# Reading a nanobody interface on a DUF1643 protein

The target was a DUF1643 domain-containing protein from the bacterial family Burkholderiaceae. The site on it was a mostly helical surface, where nonpolar side chains lay among acidic and basic ones.

Target sequence: MKRLITQALDGEAGCILSDCEQYRYRLWREWDRSAPGLGFIMLNPSSADHQVNDPTITRCLQRALAGKYGRLEVVNLFPLRSTDPDGLLTHPAPLGDRPDRNECAIMDALDRCSLVICAWGAHKAAPARAAEVLRIVRMCGRGNLLYHLGLNKDGSPKHPLYIAKTKRPEPFTSIPVTQVNREYAPHR

The binder was a nanobody (VHH), with this starting sequence: EVQLVESGGGLVQPGGSLTLSCAASGSHSRIIVMAWYRQAPGKKRELVAGILSNGYKVYMDSVKGRFTISRDNAKNSVYLQMNSLRAEDTAVYYCAALARVAEYPVPAYWGQGTLVTVSS

Predicted starting complex, target first:
Amino acid sequence: MKRLITQALDGEAGCILSDCEQYRYRLWREWDRSAPGLGFIMLNPSSADHQVNDPTITRCLQRALAGKYGRLEVVNLFPLRSTDPDGLLTHPAPLGDRPDRNECAIMDALDRCSLVICAWGAHKAAPARAAEVLRIVRMCGRGNLLYHLGLNKDGSPKHPLYIAKTKRPEPFTSIPVTQVNREYAPHR
Amino acid sequence: EVQLVESGGGLVQPGGSLTLSCAASGSHSRIIVMAWYRQAPGKKRELVAGILSNGYKVYMDSVKGRFTISRDNAKNSVYLQMNSLRAEDTAVYYCAALARVAEYPVPAYWGQGTLVTVSS
């Protein structure tokens, strides 16, 4: 993995890429170490890196600044960098170059945040993967951090690009981790 | 499918120590999270500690500094070292794992539990 950093007077900007650079596991911007972090969990990365924002990252940053946060953390359901999310359906390895790297990056990023906005949209690749990620986050005791900026009809959280900057985040409720579930767990 | 077997529970005096172990077996693509939960009589089951394969760890506040979770990825095993035990730590302790399978929704897999009693 490559950890790429741009240093600034009041903090740093960075990202974590795979060696092949097809995957972005984490992106951050820091401008005030004394203020809390705002996280976003989206569908998949596009072109942004340690030096350059794309329109989505710019919108996420604007919201973090308006909310008086000091840090932005951006992670994704899929680490595969693609401007066309339909590529998630055809790529042989949309979940990364190693098992669980993306999940570990998600949890490391959330540890820097006081609130996390789920914003992966309604793309057909999302539902199965979102369920996995939500279970991991809740199993690790971080479900209380999860919010959204509005829900689509299918219950998926809306993407931030088309949401008013004044929209307040709402708690993202989901099915809790079941303690014993014979319906979905085999009898073994 | 994942099967979890806990061991190491028992009776211990306040201030004592125990080590819980849990081994995962069965057919699965990977185990992403391993965790310990506990349930005391009349209380809801609660997360005690969790661990990912990269060593990311989480603890409930009341056990921080007293309990240590560790994981052996090669053996698919998780351990909970419990030190400075208190009467309030008395509970059935459950091993839990989240393993990605193809189907949704997919519940966490649970062991049968091991009883820890802290009593003089």
């Amino acid at each position: 993995m490559k950890r790429l950093i741009t240093q600034a007077l009041d903090g740093e900007a960075g990202c974590i890429l795979s060696d092949c650079e097809q995957y972005r596991y984490r992106l951050w911007r820091e401008w005030d170490r004394s203020a809390p972090g705002l996280g976003f969990i989206m569908l998949n990365p596009s072109s942004a890196d340690h030096q350059v924002n794309d329109p989505t990252i710019t919108r996420c940053l604007q919201r973090a600044l308006a909310g008086k946060y000091g840090r932005l953390e951006v992670v994704n359901l899929f680490p595969l960098r693609s401007t066309d999310p339909d590529g998630l359906l055809t790529h042989p390895a949309p979940l990364g170059d190693r098992p669980d790297r993306n999940e570990c990056a998600i949890m490391d990023a959330l540890d820097r945040c006081s609130l996390v906005i789920c914003a992966w949209g309604a793309h057909k690749a999302a539902p199965a993967r979102a369920a996995e990620v939500l279970r991991i986050v809740r199993m690790c005791g971080r479900g209380n951090l999860l919010y959204h900026l509005g829900l689509n009809k299918d219950g998926s959280p809306k993407h931030p690009l088309y949401i008013a900057k004044t929209k307040r985040p709402e708690p993202f409720t989901s099915i809790p981790v079941t303690q014993v579930n014979r319906e979905y767990a085999p009898h073994r | 499918e994942v099967q979890l077997v806990e061991s190491g529970g028992g009776l211990v005096q306040p201030g004592g120590s125990l080590t819980l172990s849990c081994a995962a077996s069965g057919s699965h693509s990977r185990i992403i999270v391993m965790a310990w939960y506990r349930q005391a009589p009349g209380k809801k089951r609660e997360l005690v500690a969790g661990i990912l394969s990269n060593g990311y760890k989480v603890y409930m506040d009341s056990v921080k500094g007293r309990f240590t979770i560790s994981r052996d990825n090669a053996k698919n095993s998780v351990y909970l070292q419990m030190n400075s035990l208190r009467a309030e730590d008395t509970a059935v302790y459950y091993c839990a794992a989240l393993a990605r399978v193809a189907e949704y929704p997919v519940p966490a897999y649970w062991g049968q539990g091991t009883l820890v009693t802290v009593s003089s």

Every structure and binding outcome here was computed, and none was measured. A script chose the mutations, making each in the best nanobody so far, called the reference. Numbering runs sequentially along each chain, with no antibody scheme.

## Contacts across the three CDR loops

The first step, Y56E in CDR2, gave a seemingly far weaker binder when modelled with the target. The binder's Tyr56 had rested against target Met107 and Asp111 and hydrogen-bonded to the aspartate. The glutamate variant could not be placed reliably, but a likely explanation was that it removed the ring while bringing a negative charge toward an acidic residue.

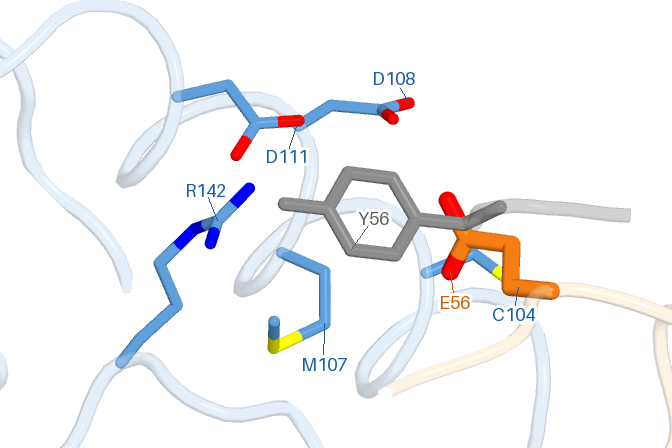
Y56E, with the old side chain in gray, the new one in orange, and target residues including Met107, Asp108 and Asp111 in blue. Only one of the repeated predictions is pictured each time, with dashes for its possible hydrogen bonds; only those that persist from model to model count as bonds in the text.

In CDR1, V33E sharply decreased the predicted affinity. The binder's Val33 had sat on a nonpolar patch formed by target Ile136, Met139 and Cys140, and with glutamate no trustworthy complex emerged. Burying a charge strips away its water, and this patch probably offered nothing in return.

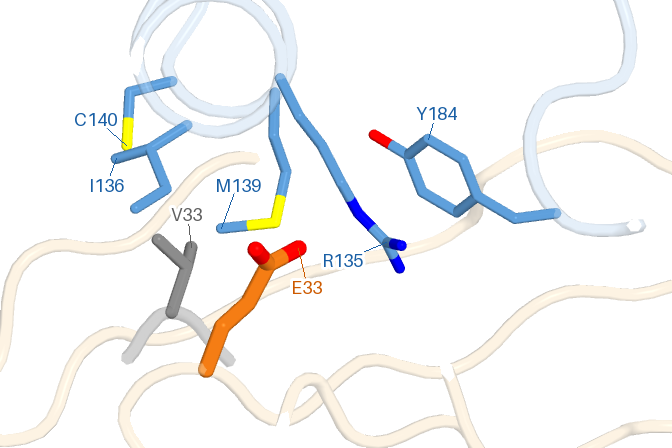
V33E beside target Ile136, Met139 and Cys140.

Next to the reference, the CDR3 variant P107E was predicted to bind better. The binder's Pro107 had leaned on target Tyr184, whereas Glu107 lay against target Arg182 and formed a salt bridge with it. The pose also shifted: the backbone of binder Val106 gained a hydrogen bond to target Glu132, binder Trp110 met target Ala185, and binder Arg100 stopped packing against Glu132 while keeping their salt bridge. Both the new charge pair and the shift may have helped. P107E was carried forward.

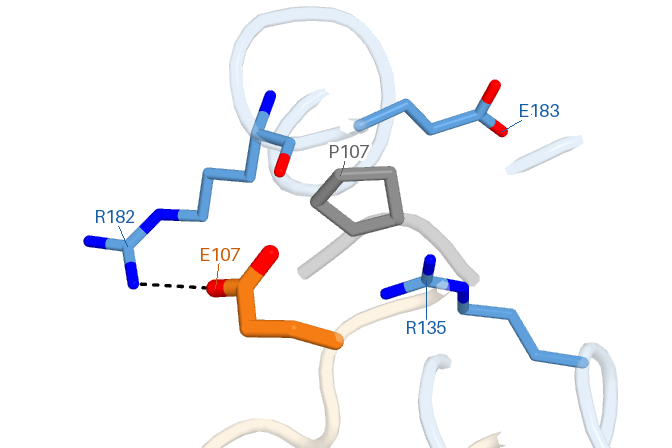
P107E near target Arg135, Arg182 and Glu183, with the old binder laid onto the new pose.

Following Y104F, also in CDR3, the modelled complex was about equally stable. The binder's Tyr104 had touched target Leu95 in the new reference, while phenylalanine found no lasting partner, and binder Trp110 lost target Ala185. Those contacts apparently counted for little. As with any tie, the reference stayed.

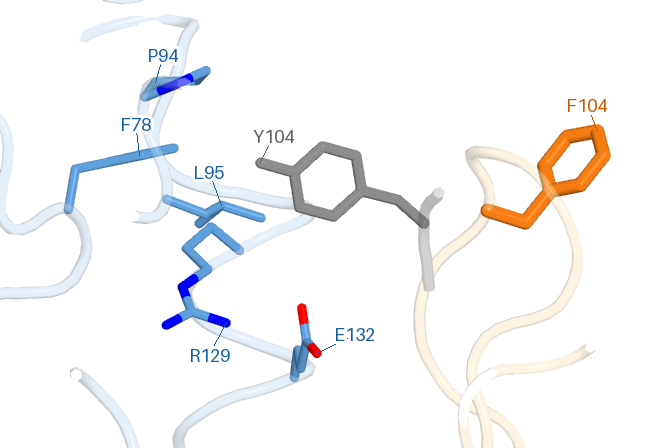
Y104F with target Leu95, Arg129 and Glu132.

The L98M variant was expected to associate about as readily as the reference. In CDR3, Leu98 had packed against target Arg135, Ile136 and Met139, and methionine kept Arg135 and Met139. A flexible nonpolar side chain of similar size seemed an adequate substitute.

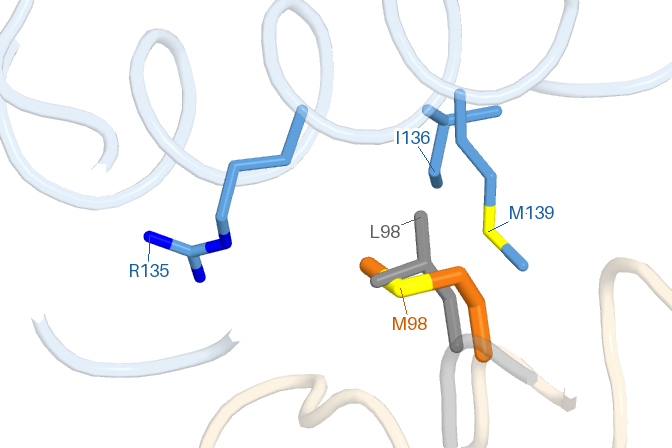
L98M against target Arg135, Ile136 and Met139.

## Along the target's acidic helix

For Y56V, the prediction was a loss in affinity. In the reference, binder Tyr56 spread across target Met107, Asp108 and Asp111, with its hydrogen bond to Asp111. Valine only grazed Asp108. Since valine added no charge, this suggested that the tyrosine's reach, broad ring or hydroxyl mattered beyond any repulsion glutamate had caused.

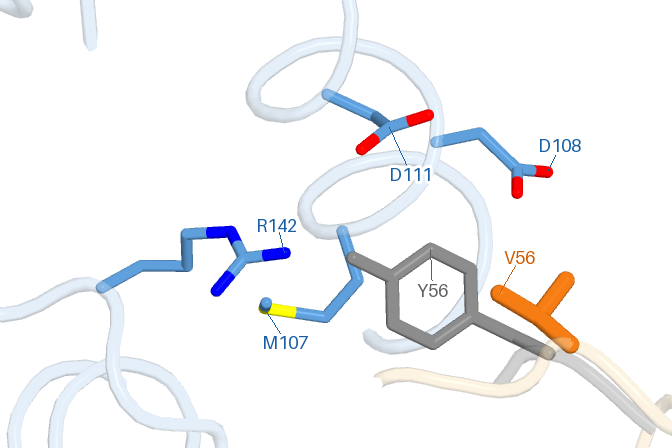
Y56V beside target Met107, Asp108 and Asp111.

Modelled with the target, the CDR3 variant R100H appeared to be a weaker binder. The binder's Arg100 had made salt bridges with target Glu103 and Glu132, despite the nearby positive charge of target Arg129. Histidine, shorter and mostly neutral, merely brushed target Pro99 and Glu103. The cost probably came from giving up those bridges with so little to replace them.

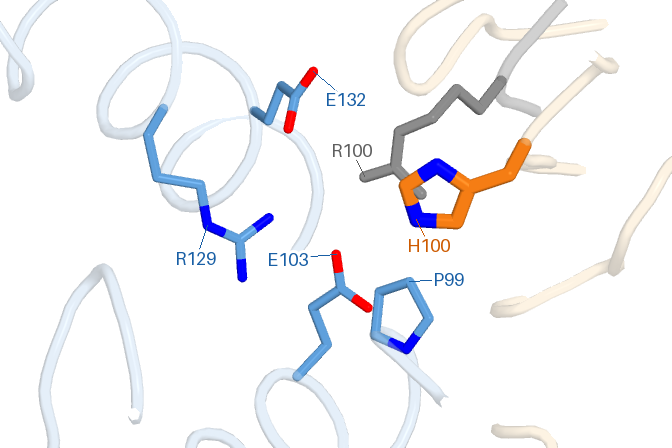
R100H among target Pro99, Glu103, Arg129 and Glu132.

In CDR2, L52Y greatly decreased the computed affinity. The binder's Leu52 had nestled against target Cys104 and Met107. The variant yielded no dependable pose, so crowding by the larger, rigid ring could only be inferred.

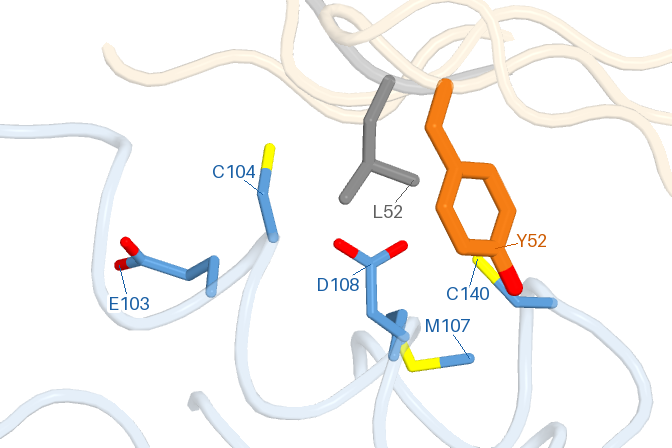
L52Y near target Glu103, Cys104 and Met107.

Compared with the reference, L52W was predicted to bind far worse. Leucine's fit against target Cys104 and Met107 again gave way to an uncertain placement. Tryptophan offered plenty of nonpolar surface, so its size or shape was the likelier problem.

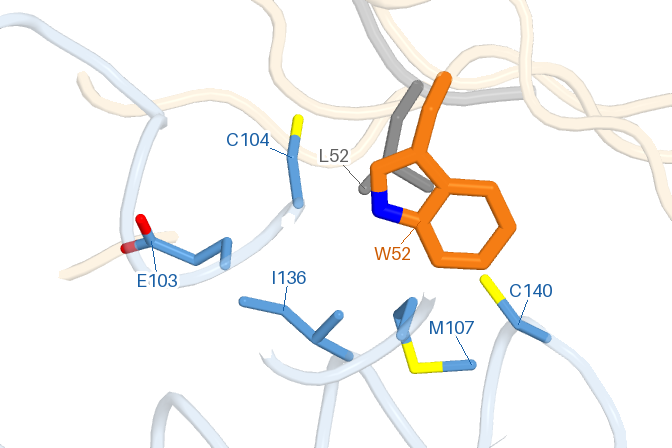
L52W with target Cys104, Met107, Ile136 and Cys140.

After L52K, the predicted complex was much less stable, and its geometry was too uncertain to read. Lysine had no bulky ring, but it put a charge where leucine had met target Cys104 and Met107, and the neighbouring acids evidently did not compensate. Taken together, these variants pointed to a position suited to a medium-sized nonpolar side chain.

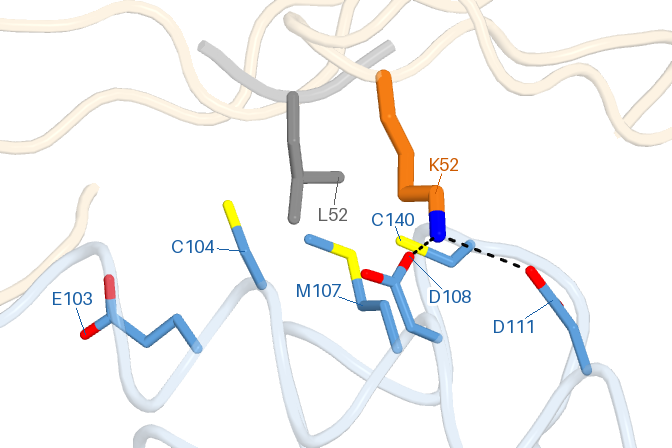
L52K among target Glu103, Cys104, Met107 and Asp108.

## The base of CDR3

In the model, the Y109F variant associated about as readily as the reference. Neither ring made sustained contact with the target, which probably explained why the hydroxyl was dispensable. Binder Pro105 picked up a contact with target Glu132, to no evident benefit.

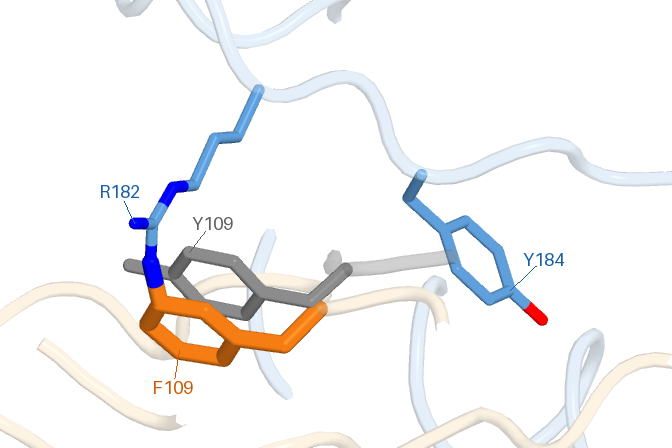
Y109F near target Arg182 and Tyr184.

The computed verdict on A108E was a large gain in affinity. The binder's Ala108 had scarcely reached target Glu183 and Tyr184, whereas Glu108 packed against target Met139. Elsewhere, binder Leu52 traded target Met107 for Glu103, binder Ile32 left target Glu103, and framework Tyr37 lost its packing against target Met139.

The longer side chain may have covered the methionine better, and its charge may have suited nearby target Arg135. No salt bridge appeared for Glu108, however, and the contacts did not fully explain the size of the gain. The reference became P107E/A108E.

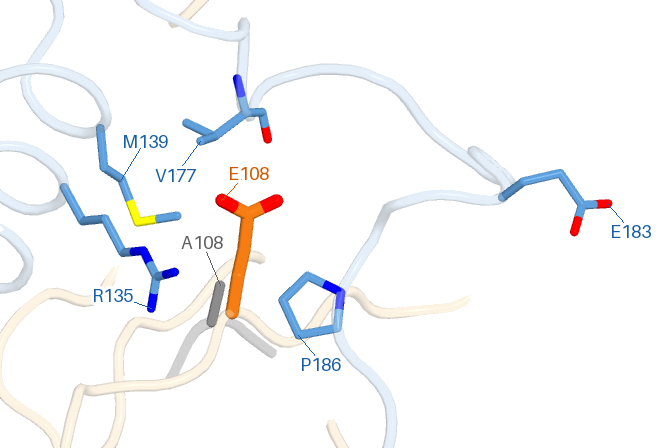
A108E with target Arg135, Met139 and Glu183.

## CDR2 and the middle of CDR3

The CDR2 variant N54G looked like a stronger binder in the modelled complex. The binder's Asn54 had packed against target Asp100 and Cys104 and hydrogen-bonded to the backbone of Asp100, while glycine hardly met either. The pose shifted, bringing binder Ile32 onto target Glu132. Binder Arg30 left target Pro99, and binder Val106 lost its backbone hydrogen bond to target Arg135.

These contacts alone did not explain an improvement. Glycine takes little room and allows backbone angles that other residues resist, so it may have let the loop settle more comfortably. N54G joined the reference.

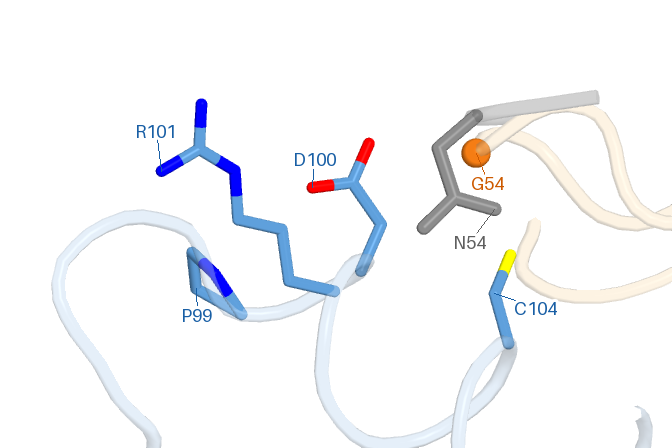
N54G beside target Pro99, Asp100 and Cys104.

In CDR3, Y104D left the predicted affinity about the same. By now binder Tyr104 lay against target Ala128, Arg129 and Glu132. Aspartate held none of these contacts, although binder Val106 regained its backbone hydrogen bond to target Arg135. As with Y104F, the tyrosine's contacts seemed expendable.

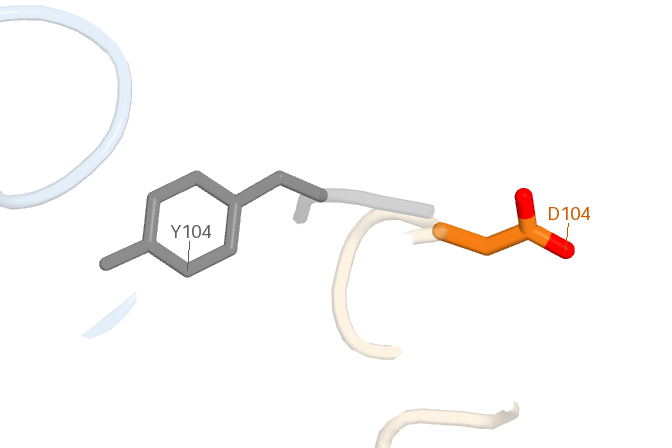
Y104D with the old binder laid onto the new pose and no target residue close enough to draw.

Tried on the updated reference, L52W was predicted to bind far worse, this time with a pose to inspect. The binder's Leu52 had touched target Glu103 and Cys104, while tryptophan reached Cys104, Met107, Ile136 and Cys140. Binder Tyr37 and Trp110 gained packing against target Met139 and Tyr184, respectively. But binder Tyr56 lost its packing against target Cys104 and Asp111, and binder Ile32 lost target Glu132. The big ring apparently made room for itself at its neighbours' expense.

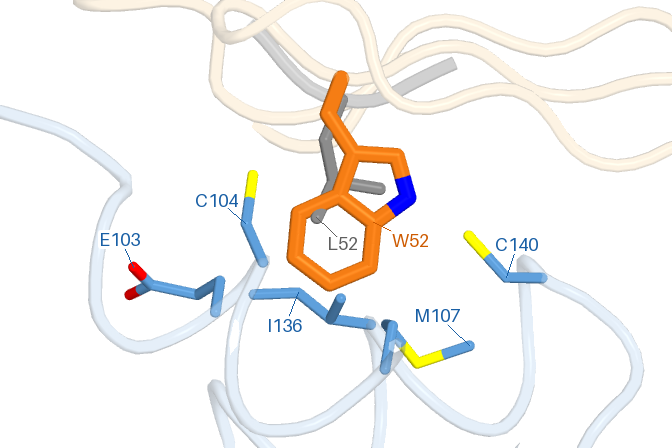
L52W among target Glu103, Cys104, Met107, Ile136 and Cys140.

## The charged rim

Following R100F, the computed complex was about as stable as before. In this reference, binder Arg100 bridged only to target Glu132 and still sat near target Arg129. Phenylalanine packed against target Glu132 and Arg188, while binder Ala96 gained target Met139 and binder Ile32 lost Glu132. New packing and relief from repulsion may have offset the missing salt bridge. Histidine had been tried on a different reference, so the two results were not directly comparable.

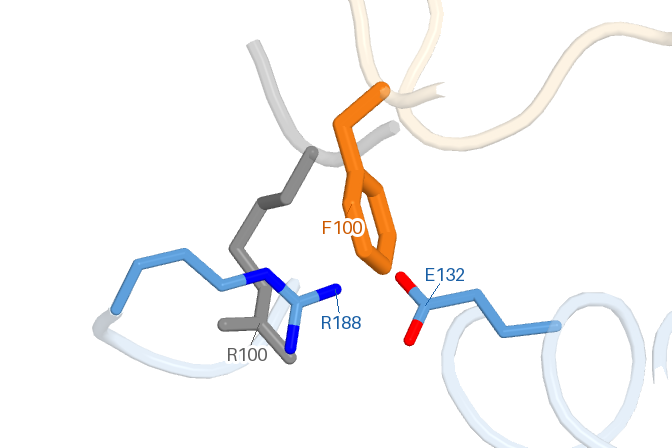
R100F with target Glu132 and Arg188.

The CDR1 variant R30Y was predicted to associate about as readily as the reference. The binder's Arg30 had formed a salt bridge with target Glu103. Tyrosine instead rested on target Asp100 and hydrogen-bonded to it, and the backbone of binder Gly54 bonded to that aspartate too. One set of polar contacts seemed to stand in for another.

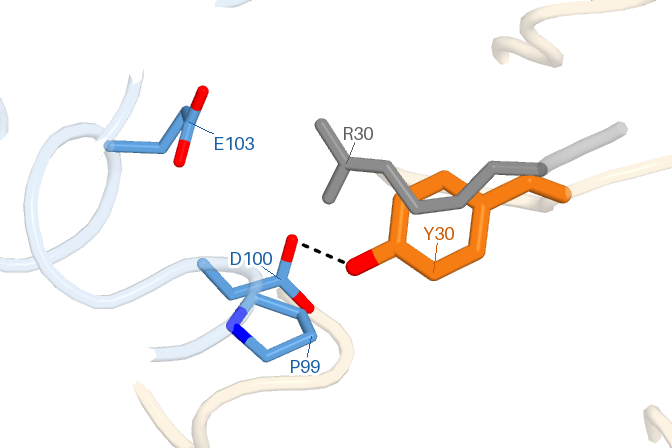
R30Y near target Pro99, Asp100 and Glu103.

For E108D in CDR3, the model suggested no real difference in affinity. Aspartate kept glutamate's contact with target Met139 and added a salt bridge to target Arg135. That arginine also gained a salt bridge from binder Glu107 and a backbone hydrogen bond from binder Val106. The extra bonds brought no clear advantage, perhaps because charges that pair up must give up contact with water.

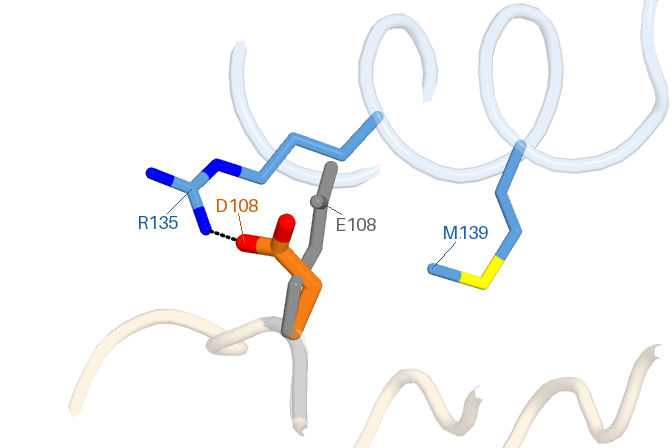
E108D beside target Arg135 and Met139, with the old binder laid onto the new pose.

## The interface as a whole

The top-ranked design was N54G/P107E/A108E, predicted to bind far better than the start and modelled with a confident interface.

Its sequence: EVQLVESGGGLVQPGGSLTLSCAASGSHSRIIVMAWYRQAPGKKRELVAGILSGGYKVYMDSVKGRFTISRDNAKNSVYLQMNSLRAEDTAVYYCAALARVAEYPVEEYWGQGTLVTVSS

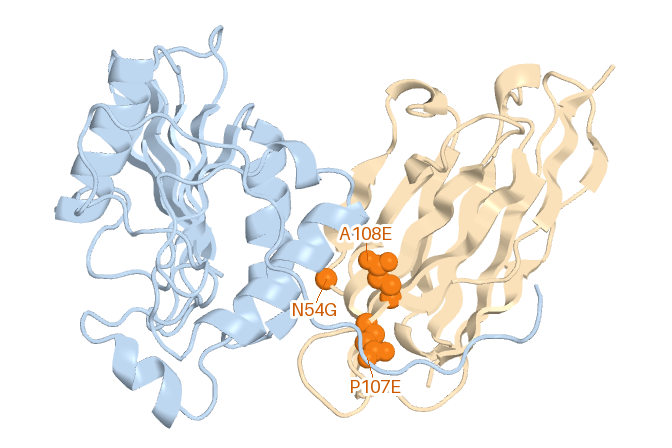
The whole final complex, with the target in pale blue, the binder in pale orange and N54G/P107E/A108E marked by orange spheres.

The predictions favored a nonpolar core over target Ile136, Met139 and Cys140, supplied by binder Val33, Leu47, Val58 and Leu98, with framework Tyr37 hydrogen-bonding to the backbone of target Met139. Methionine also served at binder position 98, while positions 37, 47 and 58 went untested. On the acidic helix, they favored a leucine at binder position 52 against target Cys104, and a tyrosine at 56 reaching target Met107 and Asp111.

Around that core, the preferred binder had glycine at 54, either acidic residue at 108, and glutamate at 107, although Glu107 kept no steady target contact in the final pose. Binder position 100 did well with arginine paired to target Glu132 or phenylalanine packed against it, and positions 30 and 104 tolerated the replacements tried.

The binder changes to avoid, by these predictions, were a negative charge at 33, an aromatic ring or lysine at 52, a small or acidic side chain at 56, and histidine at 100 where it left the salt bridges unreplaced. Extra contacts were a poor guide by themselves, especially when a larger side chain gained them by disturbing its neighbours.